Sequence changes in a nanobody designed against CcmA

The target is the cell shape determination protein CcmA from a Halobacteriovoraceae bacterium: MKESDFKSLNFTLLGKNSEYEGDLRISGDTVVNCRVKGTLTILDGAKLTLEREAFVEGSIYCQDIEIFGEVKGSISASGSMTVRASGRVSGIINAQNLSVYPGALLNIEGKAQDQTVS

The starting nanobody, numbered sequentially like the target, is: QVQLVESGGGLVQAGGSLRLSCAASGRTELIYAMGWFRQAPGKEREFVAAIERPGGRTYYADSVKGRFTISRDNAKNTVYLQMNSLKPEDTAVYYCAAGNFPRPVSIEENYQYWGQGTQVTVSS

Predicted complex (target, then binder):
Amino acid sequence: MKESDFKSLNFTLLGKNSEYEGDLRISGDTVVNCRVKGTLTILDGAKLTLEREAFVEGSIYCQDIEIFGEVKGSISASGSMTVRASGRVSGIINAQNLSVYPGALLNIEGKAQDQTVS
Amino acid sequence: QVQLVESGGGLVQAGGSLRLSCAASGRTELIYAMGWFRQAPGKEREFVAAIERPGGRTYYADSVKGRFTISRDNAKNTVYLQMNSLKPEDTAVYYCAAGNFPRPVSIEENYQYWGQGTQVTVSS
């Protein structure tokens, strides 16, 4: 993350030189660029972004999520789930809308109402 | 995609105890929270208790706090409501509910799945 990103956004950043294990509950827009083992919960309808070095093993609960990194486990998104070209998702998902970019790898069982391939 | 089956209701004297169970099946990996609501005849359905999957945080309506305990067995995908010091006012149909999203647990509209209900009757 560049310094200007902090000035322009009110958000939580979990940077690449960290690891977390357990249950994380975060209010507000959140960017993860590290390893998380356990549960990641994004409250209040905020957006979750998993950057390229993110690796989440466990459960994700959120509204909107954009994935450049890797998830193994489950994702429960009440809104949009977007898997970018570098994104890797395996497990069980639930999303209202699913957008999958060319290059993304998904090995999932899930339900989405609207699916878009870009 | 989630089915909920309640059990454990019945008739009990005031001051007694009952334990309700709610077994979840299906896509249970997506469940964020499970809870109990109750509806007495002629009244609106009201929140009783809930438990979140992450961290196991519990929530109680003021009217049951200290008397009821919600707990869960993750291996069995089952939630329990231990009801102690029961009063006639606790008489109601008790419904188990499950929701997939991190929203306030005391609001029934945030729950996508519901059980059939189990009758609890507390005699004086």
């Amino acid at each position: 993350m560049k310094e200007s990103d902090f000035k322009s956004l009110n958000f939580t950043l979990l940077g690449k030189n960290s690891e977390y294990e357990g249950d994380l509950r975060i209010s507000g827009d959140t960017v993860v660029n590290c390893r998380v083992k356990g549960t990641l919960t994004i409250l209040d309808g905020a957006k979750l972004t998993l950057e390229r070095e993110a690796f989440v093993e466990g459960s994700i609960y959120c509204q909107d999520i954009e994935i450049f990194g890797e998830v193994k486990g489950s994702i429960s998104a009440s809104g949009s789930m977007t898997v970018r070209a570098s994104g890797r998702v395996s497990g069980i998902i639930n999303a209202q809308n699913l957008s999958v970019y060319p290059g993304a790898l998904l090995n999932i069982e899930g339900k989405a109402q609207d699916q878009t391939v870009s | 995609q989630v089915q909920l089956v309640e059990s454990g209701g019945g008739l009990v004297q005031a001051g007694g105890s009952l334990r309700l169970s709610c077994a979840a099946s299906g896509r249970t990996e997506l469940i964020y929270a499970m809870g109990w609501f109750r509806q007495a005849p002629g009244k609106e359905r009201e929140f009783v208790a809930a438990i979140e999957r992450p961290g196991g945080r519990t929530y109680y309506a003021d009217s049951v706090k200290g008397r009821f305990t919600i707990s869960r067995d993750n291996a069995k995908n089952t939630v329990y409501l231990q009801m102690n010091s029961l009063k006639p006012e606790d008489t109601a149909v008790y419904y188990c509910a499950a929701g997939n999203f991190p929203r306030p647990v005391s609001i029934e509209e945030n729950y996508q799945y519901w059980g059939q209900g189990t009758q609890v009757t507390v005699s004086s």

All structures are computed, and the effect of each change is inferred from those predictions rather than measured.

The first candidate carries R27Y/E29P/R103Q, and its predicted engagement of the target intensifies relative to the starting design. In CDR1, R27 only grazes the target, whereas Y27 rests against target I92 and G110. P29 keeps the glutamate's contact with target I92 and adds backbone hydrogen bonds to target Y61 and S74, perhaps because proline restrains the loop. In CDR3, Q103 gives up a marginal contact with target S78. No change can be credited alone, and all three pass into the reference, the best design so far.

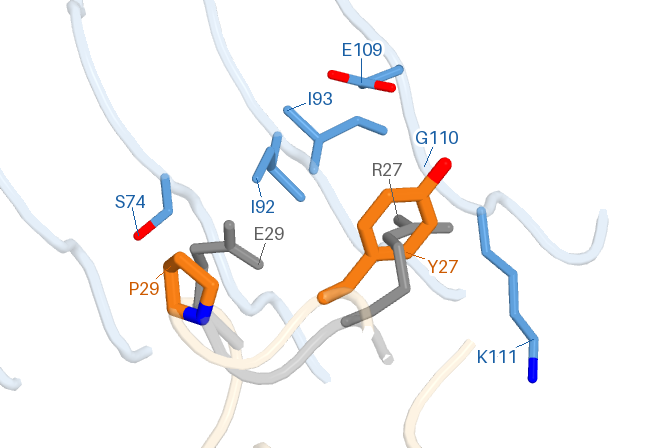
R27Y/E29P near target S74, I92 and G110, with old side chains gray, new ones orange and target residues blue. The close-ups each come from a single predicted structure, whose polar contacts are dashed; only those that persist from model to model count as bonds in the text.

In predicted binding, the I31E/N100D candidate falls far short of the reference. Binder I31 forms a backbone hydrogen bond to target Y61, and N100 lightly touches target Y61, S76 and N94, but the candidate cannot be placed reliably. Partly burying new carboxylates may be costly, though either change could be responsible.

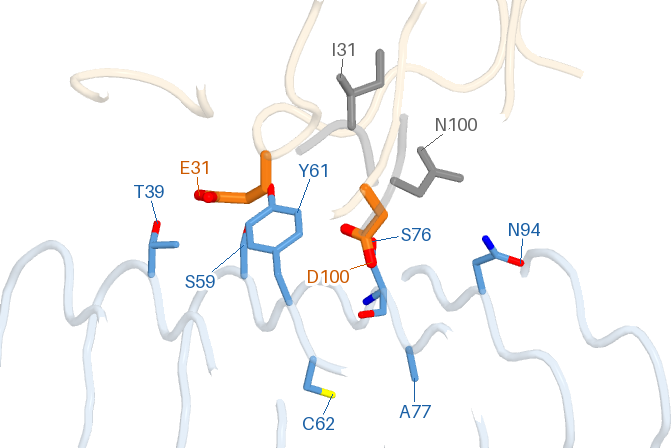
I31E/N100D laid onto the reference pose, near target Y61, S76 and N94.

The Y27S candidate is compared with the reference, and its predicted binding is judged equivalent. Serine loses the ring's packing against target I92 and G110 and makes no lasting contact of its own. That packing therefore seems dispensable, although the reference keeps Y27.

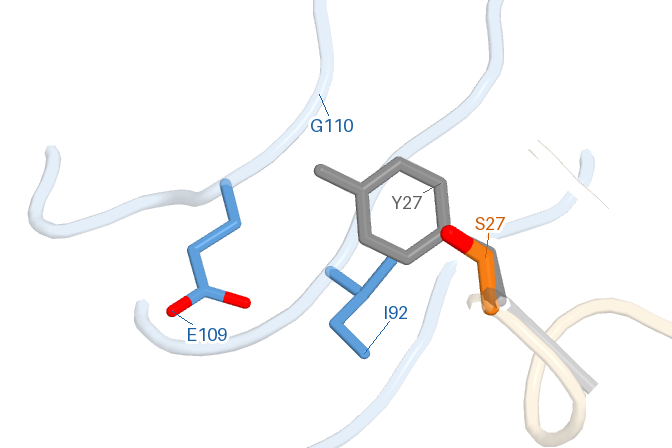
Y27S beside target I92, E109 and G110.

Applied to the reference, Y32F is predicted to favor binding. Both rings at this CDR1 position lie against target T41 and Y61, so the contacts do not explain the gain. Only a hydroxyl is removed, which suggests that a wholly nonpolar ring suits the site better, perhaps because it sheds water more easily. F32 is carried forward.

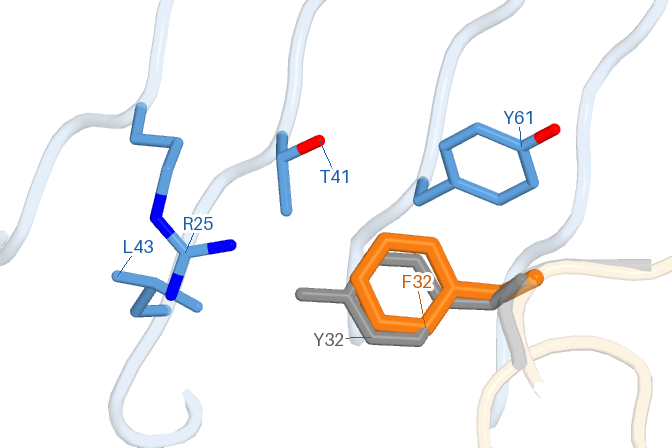
Y32F among target R25, T41, L43 and Y61.

Introduced into the reference, S106T/I107S produces no net difference in modelled binding. Neither CDR3 position holds a steady target contact before or after. Elsewhere, binder G55 gains a backbone hydrogen bond to target D23, binder F101 moves from target T41 and Y61 to S76 and A77, and binder N100 leaves target N94. These shifts may offset one another, and the candidate is set aside.

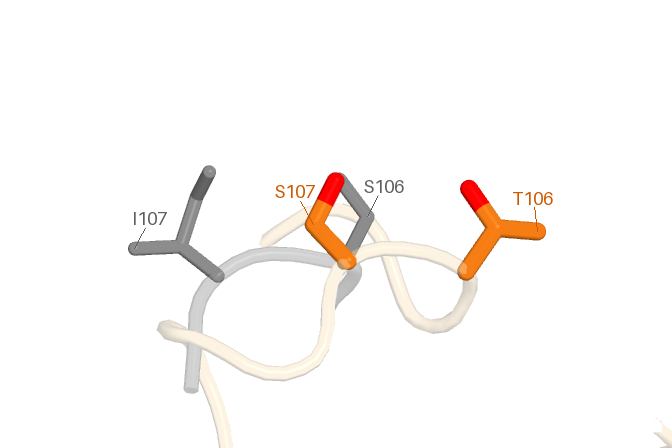
S106T/I107S, with no target residue close enough to be drawn.

With P29V/N100Y, predicted engagement of the target wanes sharply. In the reference, P29 contacts target I92 and hydrogen-bonds through its backbone to target Y61, while N100 lies against target N94. The candidate yields no convincing complex. Valine may loosen CDR1 or tyrosine may crowd the CDR3 contact, and the two possibilities cannot be separated.

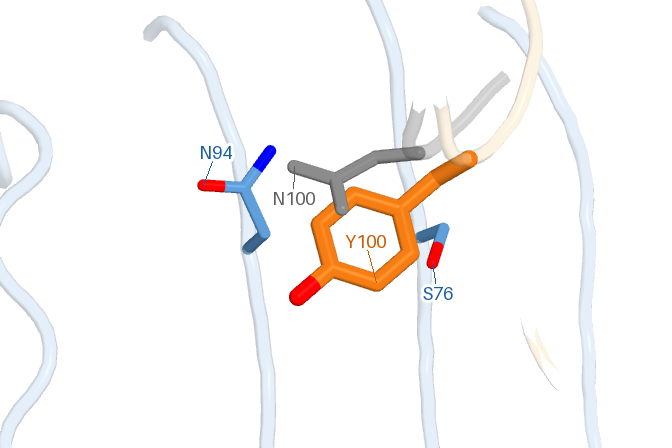
N100Y superimposed on the reference pose, beside target S76 and N94.

The N100L/S106T candidate outperforms the reference in predicted binding and replaces it. L100 meets target N94 as the asparagine does, but with a nonpolar surface that may be easier to bury, while T106 has no steady partner. Binder G55 gains a backbone hydrogen bond to target D23, and binder F101 exchanges target T41, Y61 and C62 for S76 and A77. Similar shifts accompany the neutral S106T/I107S, so they are unlikely to be the whole explanation, but the leucine is not tested alone.

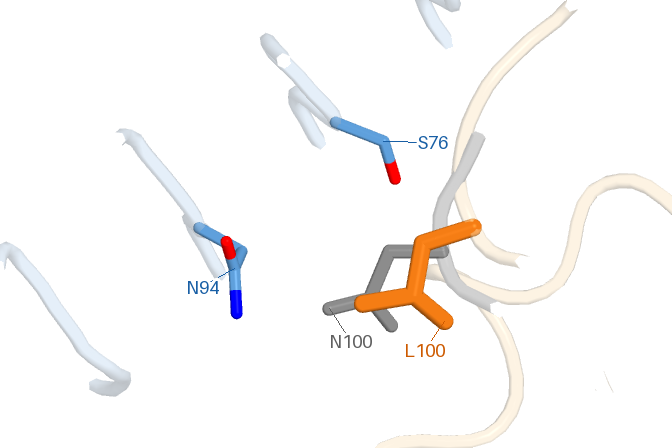
N100L beside target S76 and N94.

When the F32S candidate is weighed against the reference, its computed binding is judged far worse. The ring that covers target T41 and Y61 gives way to a small polar side chain, and no dependable binding arrangement is found. As a single change, this strongly suggests that the interface relies on a large packing surface at position 32.

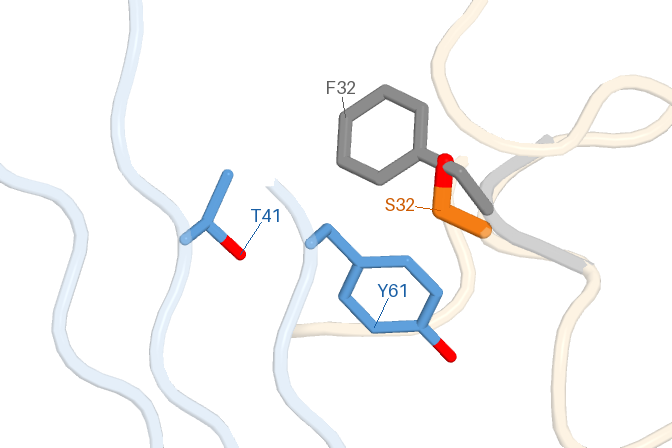
F32S laid onto the reference pose, facing target T41 and Y61.

Applied to the reference, R57I is predicted to be neutral for binding. R57 in CDR2 lies against target R25, bringing like charges together, and isoleucine keeps the contact without the charge. Removing the apparent repulsion brings no benefit, possibly because binder E52 already offsets it through a salt bridge to the same target arginine. R57 stays.

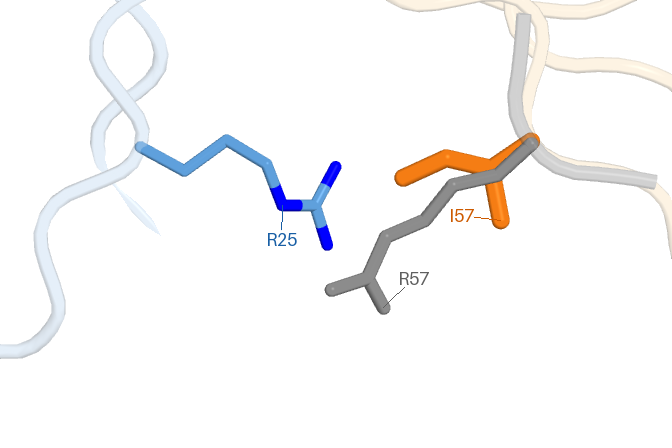
R57I next to target R25.

Introducing I31V/P54T/F101M produces a large loss in predicted binding. The changes span all three loops: in the reference, I31 bonds through its backbone to target Y61, P54 sits against target T39 and Y61, and F101 covers target S76, A77 and S78. The candidate has no well-defined position on the target. Trading rigid rings for a polar or flexible side chain may spoil the fit, but no one change can be blamed.

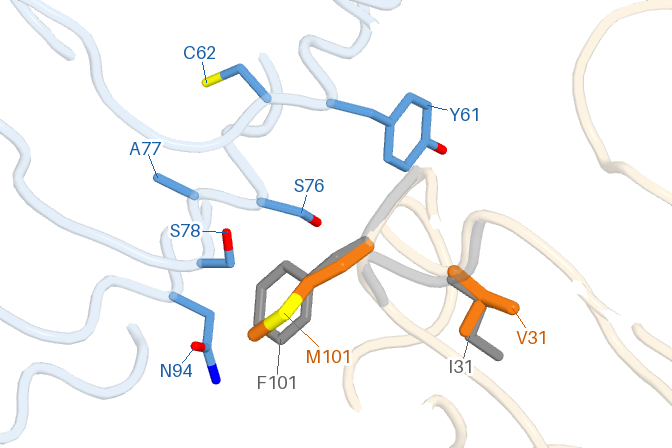
I31V and F101M overlaid on the reference pose, near target Y61, S76, A77 and S78.

Modelled engagement by the L30M/Q103H candidate weakens greatly. L30 in CDR1 nestles against target S76, I92, I93 and N94 and makes a backbone hydrogen bond to S76. Methionine retains the packing on I92, I93 and N94 but loses both interactions with S76, and binder L100 also parts from target N94. Position 103 only skims target S78 with either side chain. The contacts suggest a poorer fit around position 30, although that change is not isolated.

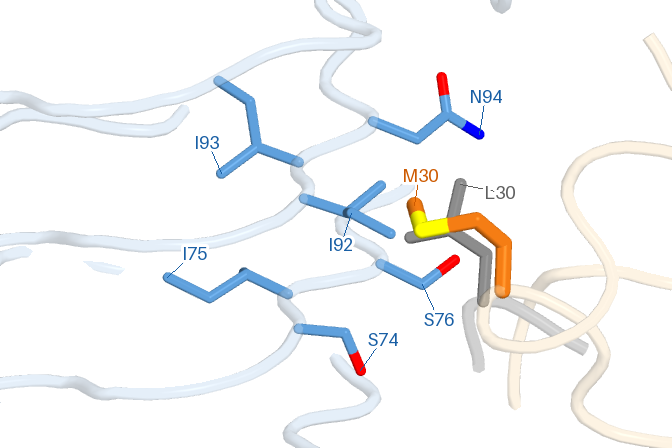
L30M among target S76, I92, I93 and N94.

The Y27R/P29I candidate underperforms the reference in predicted binding by a wide margin. Beforehand, Y27 lies on target I92, E109 and G110, and P29 touches target I92 while its backbone bonds to target Y61 and S74. Afterwards, no trustworthy complex emerges. Since position 27 tolerates serine, loss of the proline is a plausible cause, though an effect of arginine cannot be excluded.

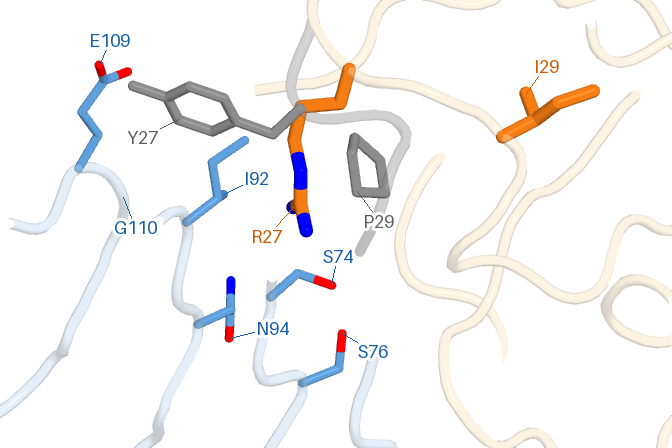
Y27R/P29I laid onto the reference pose, near target S74, I92, E109 and G110.

Set against the reference, the R53S candidate is judged equivalent in computed binding. Arginine and serine alike make only glancing contact with target Y61, so the long, charged side chain in CDR2 appears to contribute little. The change is not retained.

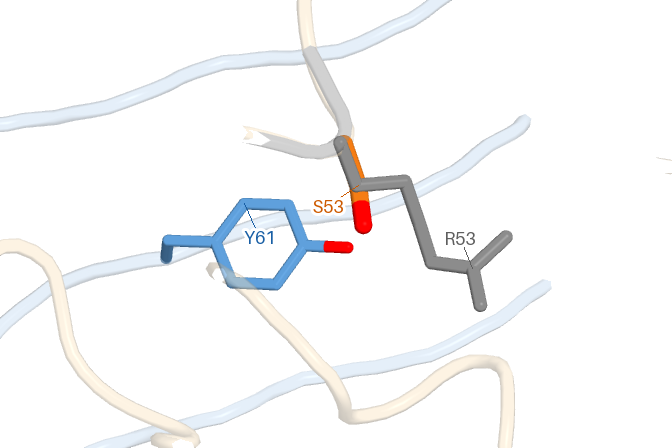
R53S near target Y61.

Applied to the reference, F32V/E52F is predicted to disfavor binding strongly. It removes both the ring that meets target T41 and Y61 and the CDR2 carboxylate that pairs with target R25, leaving the nanobody's placement uncertain. Valine may be too short to replace the ring, and phenylalanine cannot form a salt bridge. Because F32S is already damaging alone, this result does not establish how much E52 matters.

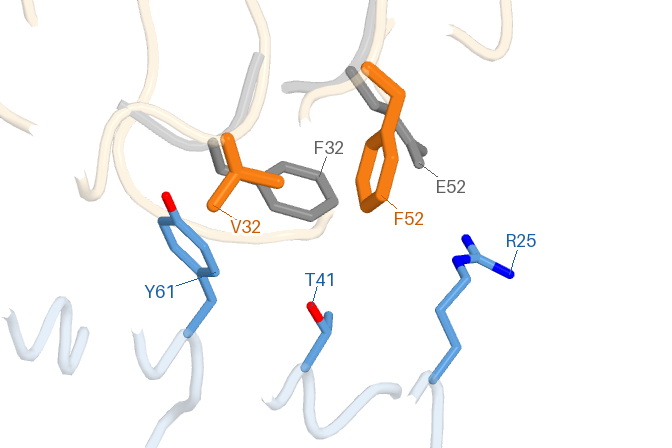
F32V/E52F superimposed on the reference pose, with target R25, T41 and Y61.

Introduced into the reference, R53A produces no net difference in expected binding. Alanine, like arginine, scarcely reaches target Y61. Together with the serine result, this suggests that position 53 needs neither length nor polarity. The reference is unchanged.

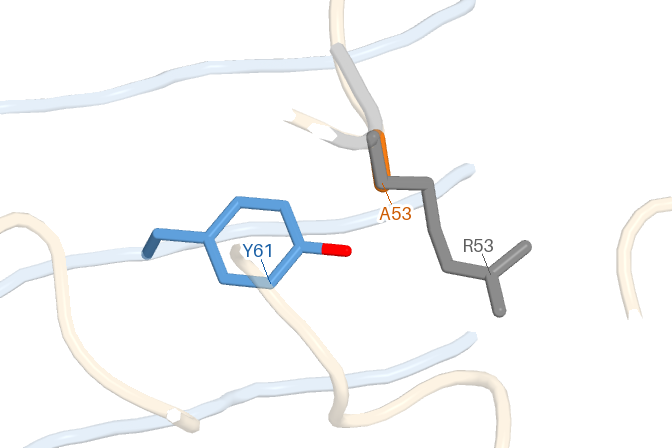
R53A near target Y61.

Predicted engagement by the P29S/I31P/F32H candidate drops steeply. In the reference, these CDR1 positions supply backbone hydrogen bonds to target Y61 and S74 and packing against target T41, Y61 and I92, whereas the candidate settles into no clear orientation. Moving the proline could reshape the loop and removes the backbone amide hydrogen at position 31, while histidine makes the ring at 32 more polar. Any of these may contribute.

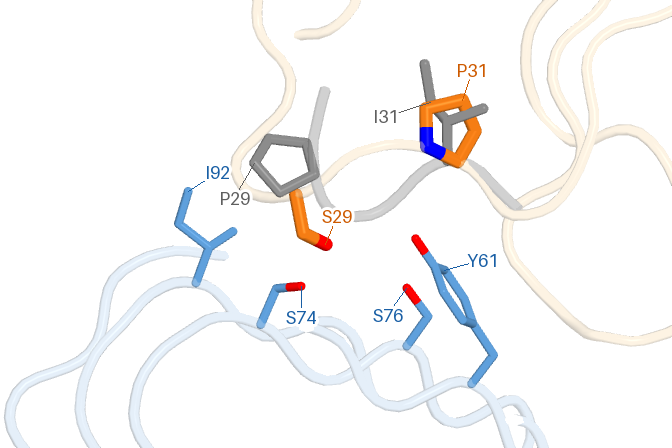
P29S/I31P overlaid on the reference pose, near target Y61, S74, S76 and I92.

The P29L candidate's modelled binding falls far below that of the reference. Proline contacts target I92 and makes backbone hydrogen bonds to target Y61 and S74, but with leucine no reliable complex is obtained. This isolates position 29 and agrees with the losses in candidates carrying valine, isoleucine or serine there. Hydrophobicity alone seems insufficient, and proline probably helps by shaping the backbone. It is not the only residue compatible with this site, however, since the starting design docks with glutamate.

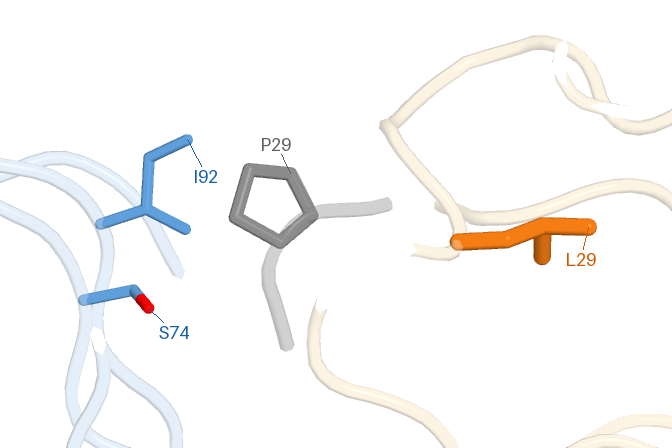
P29L laid onto the reference pose, beside target S74 and I92.

The best design overall carries R27Y/E29P/Y32F/N100L/R103Q/S106T. It is predicted to bind far better than the starting nanobody, and its interface is modelled with confidence.

Its sequence is: QVQLVESGGGLVQAGGSLRLSCAASGYTPLIFAMGWFRQAPGKEREFVAAIERPGGRTYYADSVKGRFTISRDNAKNTVYLQMNSLKPEDTAVYYCAAGLFPQPVTIEENYQYWGQGTQVTVSS

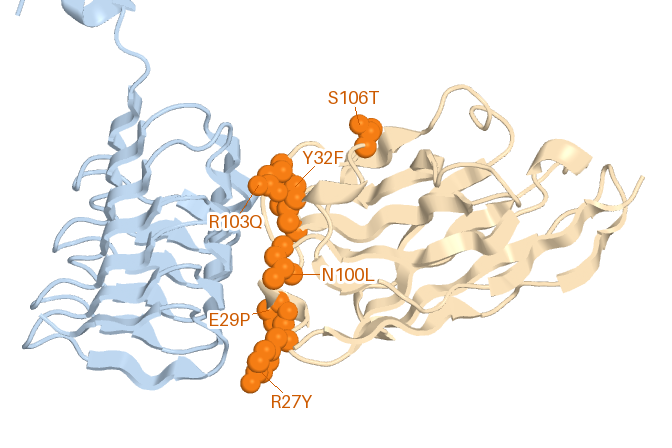
The whole final complex, with the target pale blue, the binder pale orange and side chains that differ from the start as orange spheres.

The predictions favor a binder that lays a largely nonpolar CDR1 across the strands of CcmA, with backbone hydrogen bonds from positions 29 to 31 to target Y61, S74 and S76. The clearest preferences are proline at 29, against target I92, and phenylalanine at 32, against target T41 and Y61, where tyrosine does less well. Combined changes give weaker support for keeping the aliphatic L30, I31 and L100, the rings of P54 and F101, and the acidic E52 opposite target R25. Binder G55 and P102 also contact the target, but remain untested.

Binder positions 27, 53, 57, 106 and 107 each accept at least one replacement with little predicted effect. The predictions argue against replacing P29 with a bulky aliphatic residue or shrinking F32 and, less certainly, against methionine at 30, acidic residues at 31 and 100, or tyrosine at 100.